Biochemist: Our target is a SnoaL-like domain-containing protein from bacteria, and the binder is a nanobody of 116 residues. Both are numbered sequentially along the chains shown, not by an antibody scheme.
Target sequence: MTPQQLTQAQLDAYNRHDINAFMDNYAEDVLVRLFPSNQVLFSNSADMATYYAKNRFNLPNLHAQLVERLVQGNIVIDKELVTGLGSEPVSVIAMYEVVGTKIKNVWFIQ
Starting nanobody: QVQLVESGGGLVRTGGSLRLSCAASGSSFGFYVMKWYRQAPGLQREWIATITIGGTTEYASSVEGRFTGSRENEETVYLYLNNLEPEDTAVYYCEVLSFVSRENYWGQGTQVTVSS

Predicted starting complex, target first:
């Protein structure tokens, strides 16, 4: 899969609320951080899976609309509009780094 | 707009324990990181703990082993203060960075007083 195909696959799984399909796109040792602070949020896929299953995919109306995608080499940057979290849509920008066949690093822009 | 309320402070004797809480409310969605700080009289505010959305915790060396942070849910974290000493006397604050507004929010603080 290309980096953009891999990133699209995890987004499609997110919107189906499919934790197994979602996590299949991530390395076992995925590192998820904020940017620019580099504050670590998750440092492995097991903790990430636990969080998303309990706190995101339990929400019946959760949906992330892809607004814009930038691709350079193994880097994909997605701007999303997420609904179903609360009363208002949330704008999210995420940067993905693909290493081999998996997403290895994620940064959420502060 | 995010509103933060710290609670659980009080007067305890040396060796005692307290549970502080920080609750965020008012806006649509919470935060990725919540941090605890404290400020003793005449001193600068000191970072003491970080609790992330993923449950990762970090502690200042001055409190490691005695203080334990935990996350209840998206909006609420706890800080368990054990084996308290007089030098732990301070106002304890929580801080969040809202990813919606991109601003830091602070509570008004909760007083912890440790008597000998």
């Amino acid at each position: 899969m290309t980096p953009q195909q891999l990133t699209q696959a995890q987004l499609d799984a997110y919107n189906r609320h499919d934790i197994n399909a979602f996590m299949d796109n991530y390395a076992e040792d995925v590192l998820v951080r904020l940017f620019p602070s580099n504050q670590v949020l998750f440092s492995n896929s097991a903790d990430m899976a636990t969080y998303y299953a309990k706190n995101r995919f339990n929400l019946p109306n959760l949906h992330a609309q892809l607004v814009e995608r930038l691709v350079q080499g193994n880097i994909v940057i997605d701007k999303e509009l997420v609904t179903g979290l609360g009363s208002e849509p949330v704008s999210v920008i995420a940067m993905y780094e693909v290493v081999g066949t998996k997403i290895k690093n994620v940064w959420f822009i502060q | 707009q995010v509103q933060l309320v710290e609670s659980g402070g009080g007067l305890v004797r040396t060796g005692g324990s307290l549970r502080l809480s920080c609750a965020a409310s008012g806006s649509s969605f919470g935060f990725y990181v919540m941090k605890w700080y404290r400020q003793a009289p005449g001193l600068q505010r000191e970072w003491i703990a970080t609790i992330t959305i993923g449950g990762t915790t970090e502690y200042a060396s001055s409190v490691e082993g005695r203080f334990t942070g935990s996350r209840e849910n998206e909006e609420t974290v706890y800080l368990y203060l054990n084996n308290l000493e007089p030098e732990d006397t301070a106002v304890y604050y929580c801080e969040v960075l809202s990813f919606v507004s991109r601003e830091n929010y602070w509570g008004q603080g909760t007083q912890v007083t440790v008597s000998s």
What does the site look like?

Structural biologist: It is a mostly greasy surface with polar edges. Target strands supply L34, V90, S91, F108 and I109, loops supply Q39 to S43, L85 and Q110, and helices supply D47, Y51, Y52, N55 and the positively charged R56. In the starting model, binder F29 and V100 rest on V90, V33 on Q39, and Y32 and T52 on L41. I53 covers L41, F42 and Y51. E74, in the framework, hydrogen-bonds to Y51 and forms a salt bridge with R56, while the R102 side chain bonds to the backbone of Q110. All of this, structures and outcomes alike, is computed; nothing has been tested at the bench.

Biochemist: Take F29→S in CDR1 with I53→P in CDR2. The claim is that this mutant binds better than the starting design. Agree or disagree?

Structural biologist: Agree; it is predicted to bind far better, and it becomes the working design. S29 gives up V90 and only grazes L85, while P53 keeps all three of I53's contacts. Nearby, F31 now reaches F42 and Y52, and R102 bonds to the backbone of S91 instead of Q110. The new F31 contacts may contribute, but the two changes can't be separated.

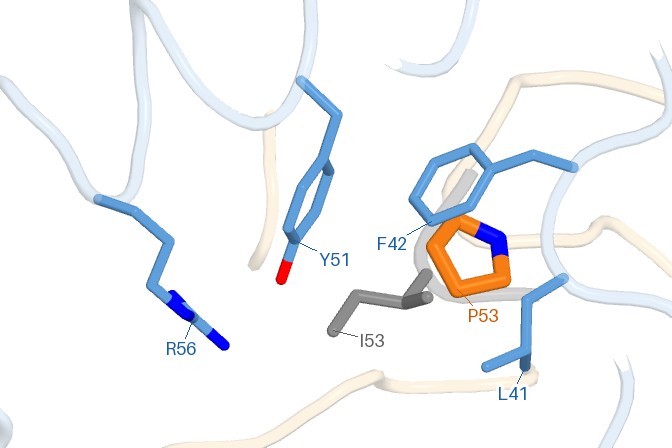
Close-up of I53→P, with the old side chain gray, the new one orange, and target residues L41, F42, Y51 and R56 blue. Each close-up shows one of several predicted models, with close polar atoms joined by dashes; only those that persist from model to model count as bonds in the text.

Biochemist: Next, G30→V in CDR1, alone. Is predicted binding increased, decreased or unchanged?

Structural biologist: Decreased, by the model's estimate, so the working design stays. Residue 30 lies lightly against Y51 and R56 before and after. The losses are in its neighbours: F31 leaves Y52, V100 leaves V90, and R102 drops its bond to S91. Adding a side chain where glycine has none probably disturbs them.

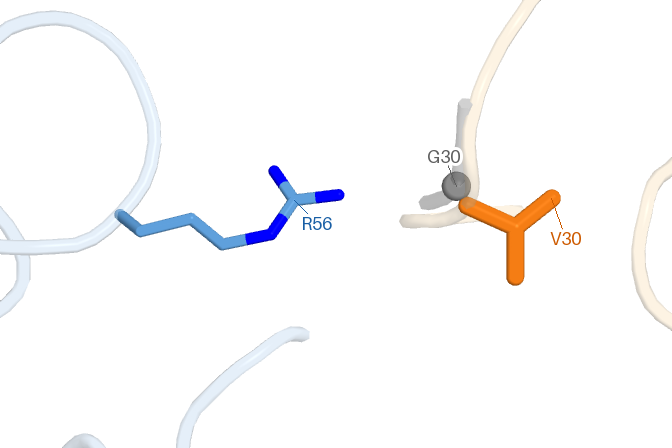
Close-up of G30→V beside target R56.

Biochemist: Tell me what P53→V in CDR2 does to affinity for the target.

Structural biologist: It lowers it, and the predicted drop is large, so P53 stays. V53 still rests on F42 and Y51 but loses L41. Both side chains are small and nonpolar, and one missing contact seems too little to account for such a fall. The contacts leave most of it unexplained.

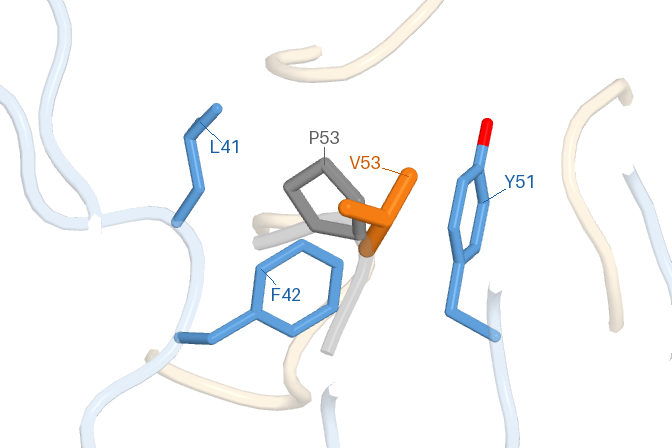
Close-up of P53→V with target L41, F42 and Y51.

Biochemist: Could P53→V together with T56→S, also in CDR2, give the binder a tighter hold?

Structural biologist: No, a much looser hold is predicted, and the working design is kept. Here V53 touches L41, F42 and Y51, exactly as P53 does, so a lost L41 contact can't be the general reason valine does badly. S56 merely shifts from grazing S43 to grazing V40 and L41. The contacts don't explain this result.

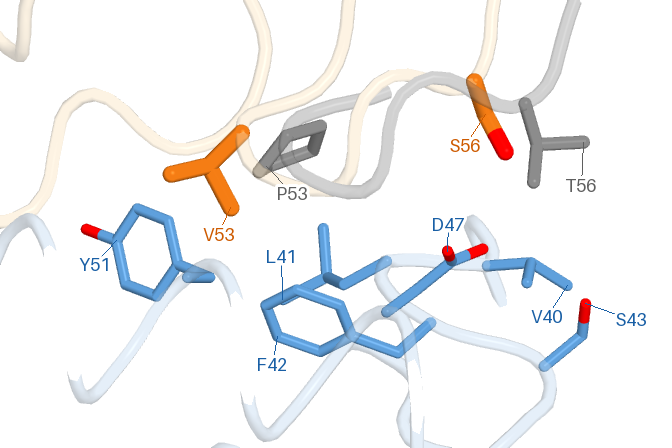
Close-up of P53→V and T56→S, with target V40, L41, F42, S43, D47 and Y51.

Biochemist: How do V33→D in CDR1 and F99→L in CDR3 alter the way the binder recognises the target?

Structural biologist: Recognition is predicted to worsen greatly, and neither change is carried forward. In the working design V33 lies on Q39, and F99 sits among L34, V92 and F108. The model can't place either replacement reliably. Putting a negative charge where a nonpolar side chain sat may be part of the trouble, but the pair doesn't show which change matters more.

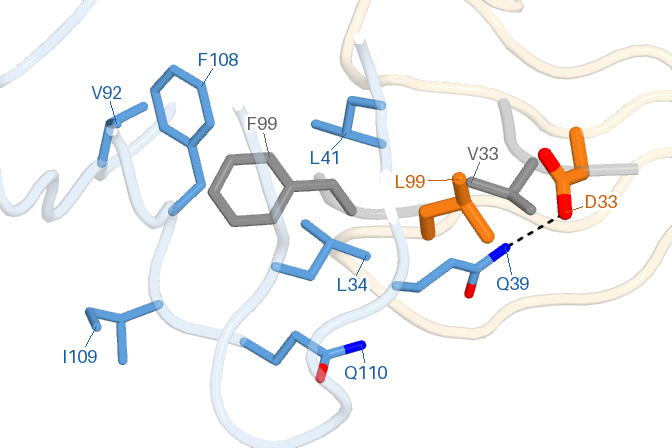
Close-up of F99→L and V33→D near target L34, Q39, L41, V92, F108, I109 and Q110.

Biochemist: What consequence do G30→I and F99→H have for binding?

Structural biologist: Binding is expected to become weaker, so the working design stands. I30 gains plenty: backbone hydrogen bonds to Y51 and R56, plus packing against R56, L85 and V90. H99, however, only skims the surface where F99 was well packed. F31 also leaves Y52, V100 leaves V90, and R102 loses S91, the same three losses seen with G30→V. Swapping a greasy ring for a more polar one in a nonpolar pocket may add to the cost.

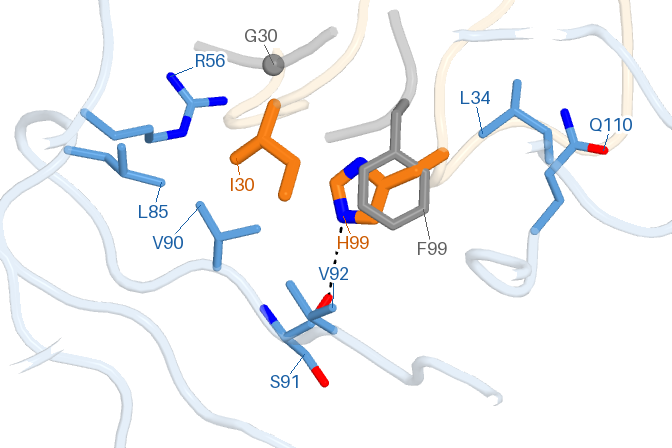
Close-up of F99→H and G30→I with target L34, R56, L85, V90, S91, V92 and Q110.

Biochemist: Now T50→Y and G54→H, both in CDR2. The claim is that this mutant beats the working design. Agree or disagree?

Structural biologist: Disagree; it is predicted to bind far worse, and it is set aside. T50 had only a light touch on Q39, but G54 shared a backbone-to-backbone hydrogen bond with L41. Neither new side chain has a reliable position in the model. Two much larger side chains may not fit here, though the pair doesn't say which one does the harm.

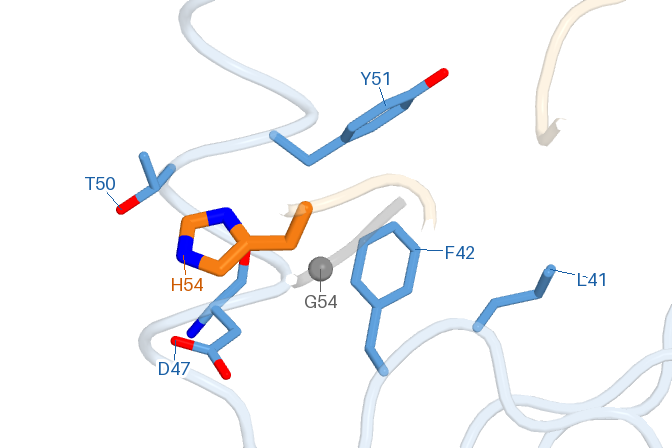
Close-up of G54→H near target L41, F42, D47 and Y51.

Biochemist: F31→V and V33→L, both in CDR1: is predicted binding increased, decreased or unchanged?

Structural biologist: Decreased, and heavily, so F31 and V33 remain. F31 spans L41, F42, Y51, Y52 and F108; V31 manages only a glancing touch on Y51. L33 keeps Q39 and adds L41, but G54 loses its bond to L41 and F99 leaves F108. Valine is probably too short to cover what phenylalanine covered.

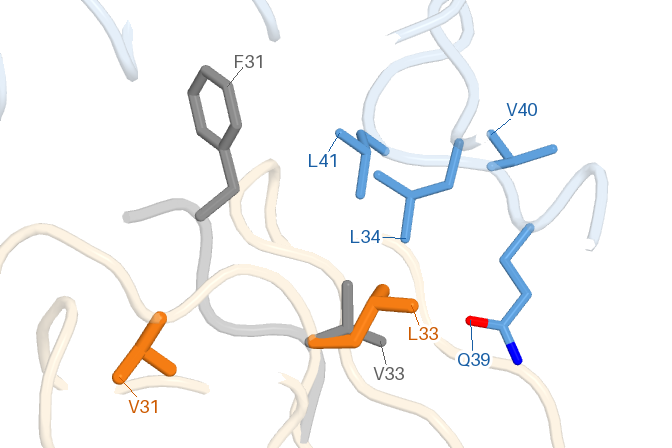
Close-up of F31→V and V33→L, the old binder laid onto the new pose, with target L34, Q39, V40 and L41.

Biochemist: Tell me what S29→D and G30→R, again in CDR1, do to affinity.

Structural biologist: They lower it, according to the prediction, and the working design is unchanged. D29 finds no lasting contact. R30 lies against L85 and R56, which puts two positive charges close together, a likely penalty. F99 also leaves V92, and R102 loses its bond to S91.

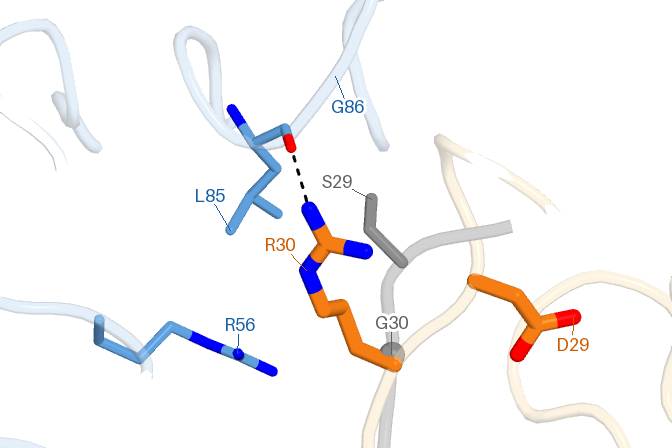
Close-up of G30→R and S29→D beside target R56, L85 and G86.

Biochemist: Could G54→H with L97→P, in CDR3, give a tighter hold?

Structural biologist: No, the predicted hold is much looser, and both changes are dropped. G54 loses its backbone bond to L41, and L97 loses its packing on L34. The model is unsure where either new side chain goes. Histidine's bulk in place of glycine is one plausible cause, but L97→P could be just as responsible.

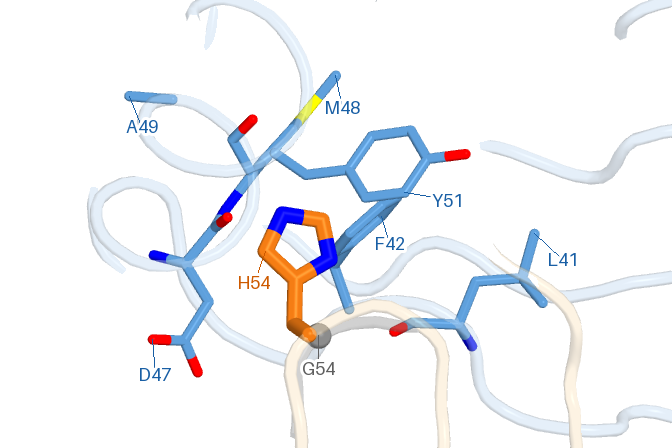
Close-up of G54→H, the mutant laid onto the earlier design's pose, with target L41, F42, D47, M48, A49 and Y51.

Biochemist: How do F31→W and F99→I change recognition of the target?

Structural biologist: It is predicted to worsen sharply, so both phenylalanines stay. W31 keeps Y51, Y52 and F108 and adds R56, but gives up L41 and F42. I99 keeps L34 and gains L41, but leaves V92 and F108. E74 no longer packs against Y51. Tryptophan's extra size may push this corner out of place, though isoleucine's share is unknown.

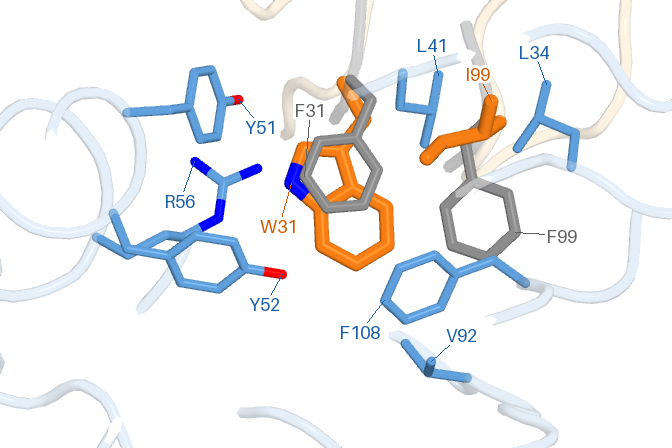
Close-up of F31→W and F99→I with target L34, L41, Y51, Y52, R56, V92 and F108.

Biochemist: What consequence do G54→R and V100→T, in CDR3, have for binding?

Structural biologist: Binding is predicted to become much weaker, and the working design holds. G54's bond to L41 and V100's packing on V90 both vanish, and the model places neither replacement with confidence. A long, charged side chain in glycine's place is a probable problem, while threonine is also more polar than the valine it replaces.

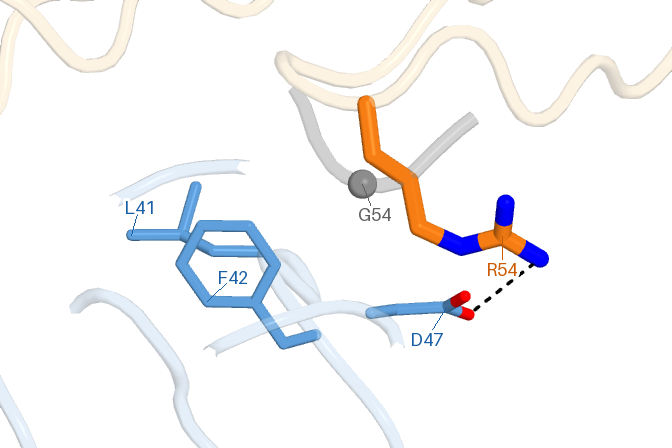
Close-up of G54→R near target L41, F42 and D47.

Biochemist: Try F31→L with L97→Y. The claim is that this mutant is a better binder than the working design. Agree or disagree?

Structural biologist: Agree; it is predicted to bind better, and both changes are carried forward. L31 has fewer side-chain partners than F31, keeping F42 and Y51, but its backbone now hydrogen-bonds to Y51. Y97 stays on L34 and also reaches Q110, as its larger side chain would allow. Which change helps more is unknown.

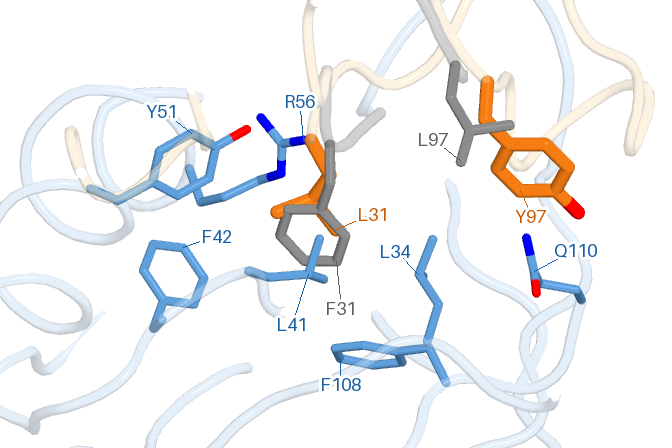
Close-up of F31→L and L97→Y with target L34, L41, F42, Y51, R56, F108 and Q110.

Biochemist: T52→R in CDR2 and R102→Y in CDR3: increased, decreased or unchanged?

Structural biologist: Decreased, by a wide predicted margin, so the working design remains. R52 does gain a side-chain bond to the backbone of V40. Y102 still bonds to the backbone of S91 but no longer lies on Q110. Meanwhile V33 leaves Q39 and G54 loses its bond to L41. The new bond apparently doesn't repay those losses.

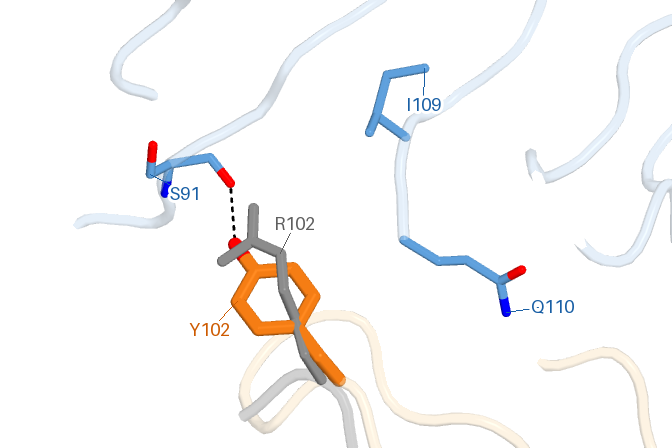
Close-up of R102→Y beside target S91, I109 and Q110.

Biochemist: Tell me what L31→M and T57→V, in CDR2, do to affinity.

Structural biologist: They raise it, the model predicts, and this mutant becomes the working design. M31 keeps F42, Y51 and the backbone bond to Y51, and adds Y52, which fits methionine's longer side chain. V57, like T57, has no steady contact with the target. E74 loses its salt bridge with R56 and its packing on N55, yet the prediction still improves.

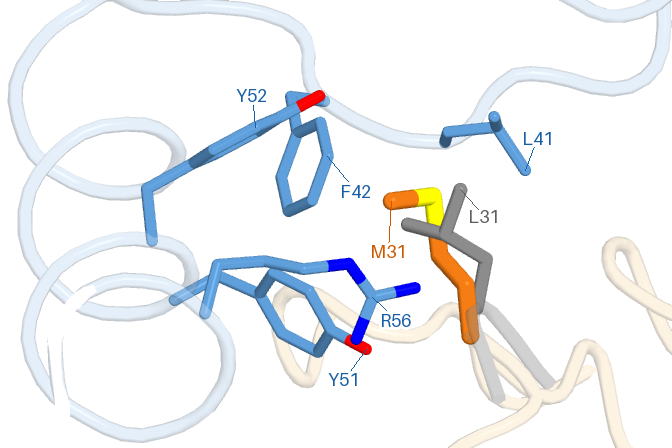
Close-up of L31→M with target L41, F42, Y51, Y52 and R56.

Biochemist: Could P53→L together with Y97→L give a tighter hold?

Structural biologist: No, a far looser hold is predicted, and P53 and Y97 stay. L53 keeps its three contacts and even gains a backbone-to-backbone bond with L41, and E74 recovers its salt bridge with R56. But L97 loses Q110, and M31 loses F42, Y52 and its backbone bond to Y51. Leucine's greater bulk at 53 may unsettle M31, though the shared blame can't be divided.

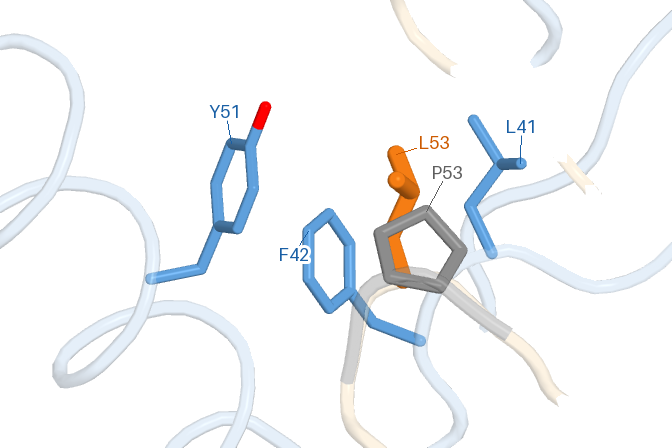
Close-up of P53→L with target L41, F42 and Y51.

Biochemist: How do G54→S and Y97→T alter recognition?

Structural biologist: It is predicted to worsen, so the working design is kept. S54 sits more firmly on F42 and D47 than G54 did, M31 gains L41, and E74 regains N55 and R56. Against that, T97 leaves L34 and only brushes Q110, and R102 loses its bond to S91. Threonine is probably too small to do tyrosine's job, but serine may also contribute.

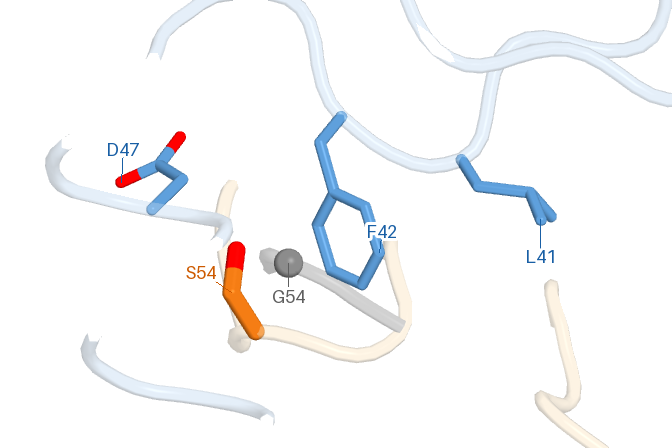
Close-up of G54→S beside target L41, F42 and D47.

Biochemist: What consequence does F99→V, on its own, have for binding?

Structural biologist: Binding is predicted to become stronger, and V99 joins the working design. F99 sat on V92 and F108. V99 keeps F108, leaves V92 and gains L34 and L41. The smaller side chain seems to settle better among these nonpolar residues, and with no other change present, the gain belongs to this one.

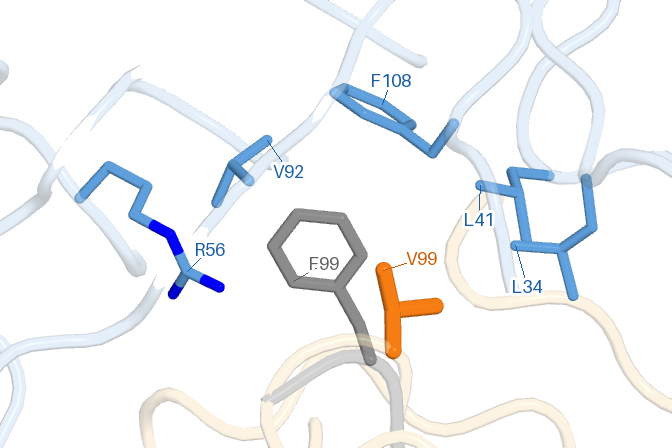
Close-up of F99→V with target L34, L41, R56, V92 and F108.

Biochemist: And M31→F with E103→R, in CDR3? The claim is that this mutant beats the working design. Agree or disagree?

Structural biologist: Disagree; it is predicted to bind far worse, and M31 and E103 stay. F31 keeps all of M31's contacts and adds L41 and F108, while E74 regains its salt bridge with R56. But V99 loses both L34 and L41, perhaps because the bulkier ring crowds it. Residue 103 has no steady contact either way, so the contacts say nothing about its part.

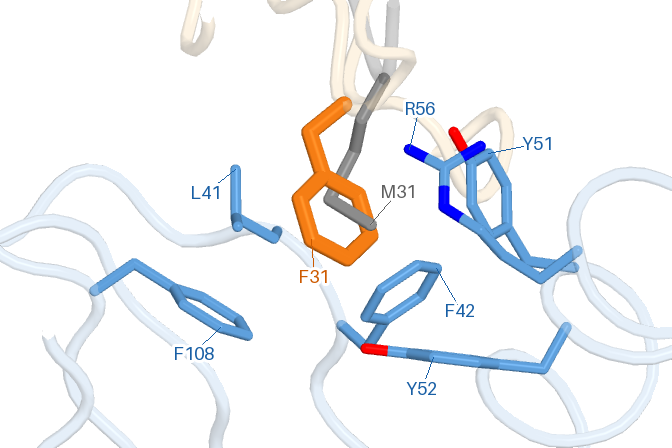
Close-up of M31→F with target L41, F42, Y51, Y52, R56 and F108.

Biochemist: Which design stands at the end, then?

Structural biologist: The one carrying S29, M31, P53, V57, Y97 and V99. It is predicted to bind far better than the starting nanobody, with a confidently modelled interface.
Final nanobody: QVQLVESGGGLVRTGGSLRLSCAASGSSSGMYVMKWYRQAPGLQREWIATITPGGTVEYASSVEGRFTGSRENEETVYLYLNNLEPEDTAVYYCEVYSVVSRENYWGQGTQVTVSS

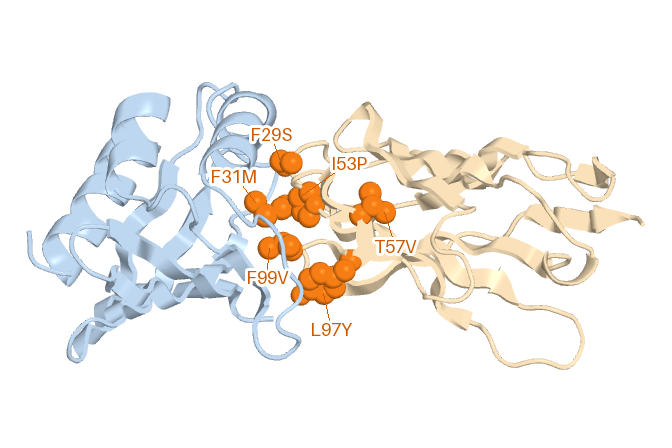
The whole final complex, target pale blue and binder pale orange, with side chains that differ from the start as orange spheres.

Biochemist: So what does this target want from a binder?

Structural biologist: The predictions favor a compact, mostly nonpolar centre. At 53, proline on L41, F42 and Y51 is the clearest preference: valine fails even alone, and leucine fails in company. At 31, a flexible, medium-length side chain such as methionine suits F42, Y51 and Y52; valine, tryptophan and a return to phenylalanine all do badly, though always beside another change. At 99, valine works against L34, L41 and F108 in the final setting. Leucine, isoleucine and histidine appear only in losing pairs, so they aren't settled.

At 97, tyrosine spanning L34 and Q110 looks useful, though never tested by itself. Keep V33 on Q39, V100 on V90, and R102 bonded to the S91 backbone; changes there were also made only in pairs. E74 is worth keeping for Y51, but its salt bridge with R56 comes and goes without tracking the outcome.

As for what to avoid, leave G30 bare, since valine alone hurts and isoleucine and arginine do no better in pairs. Positive charge beside R56 is a particular risk. Leave G54 as glycine too: histidine, arginine and serine all sit in losing pairs. Above all, don't just add up contacts, because several mutants gain some and are still predicted to bind worse.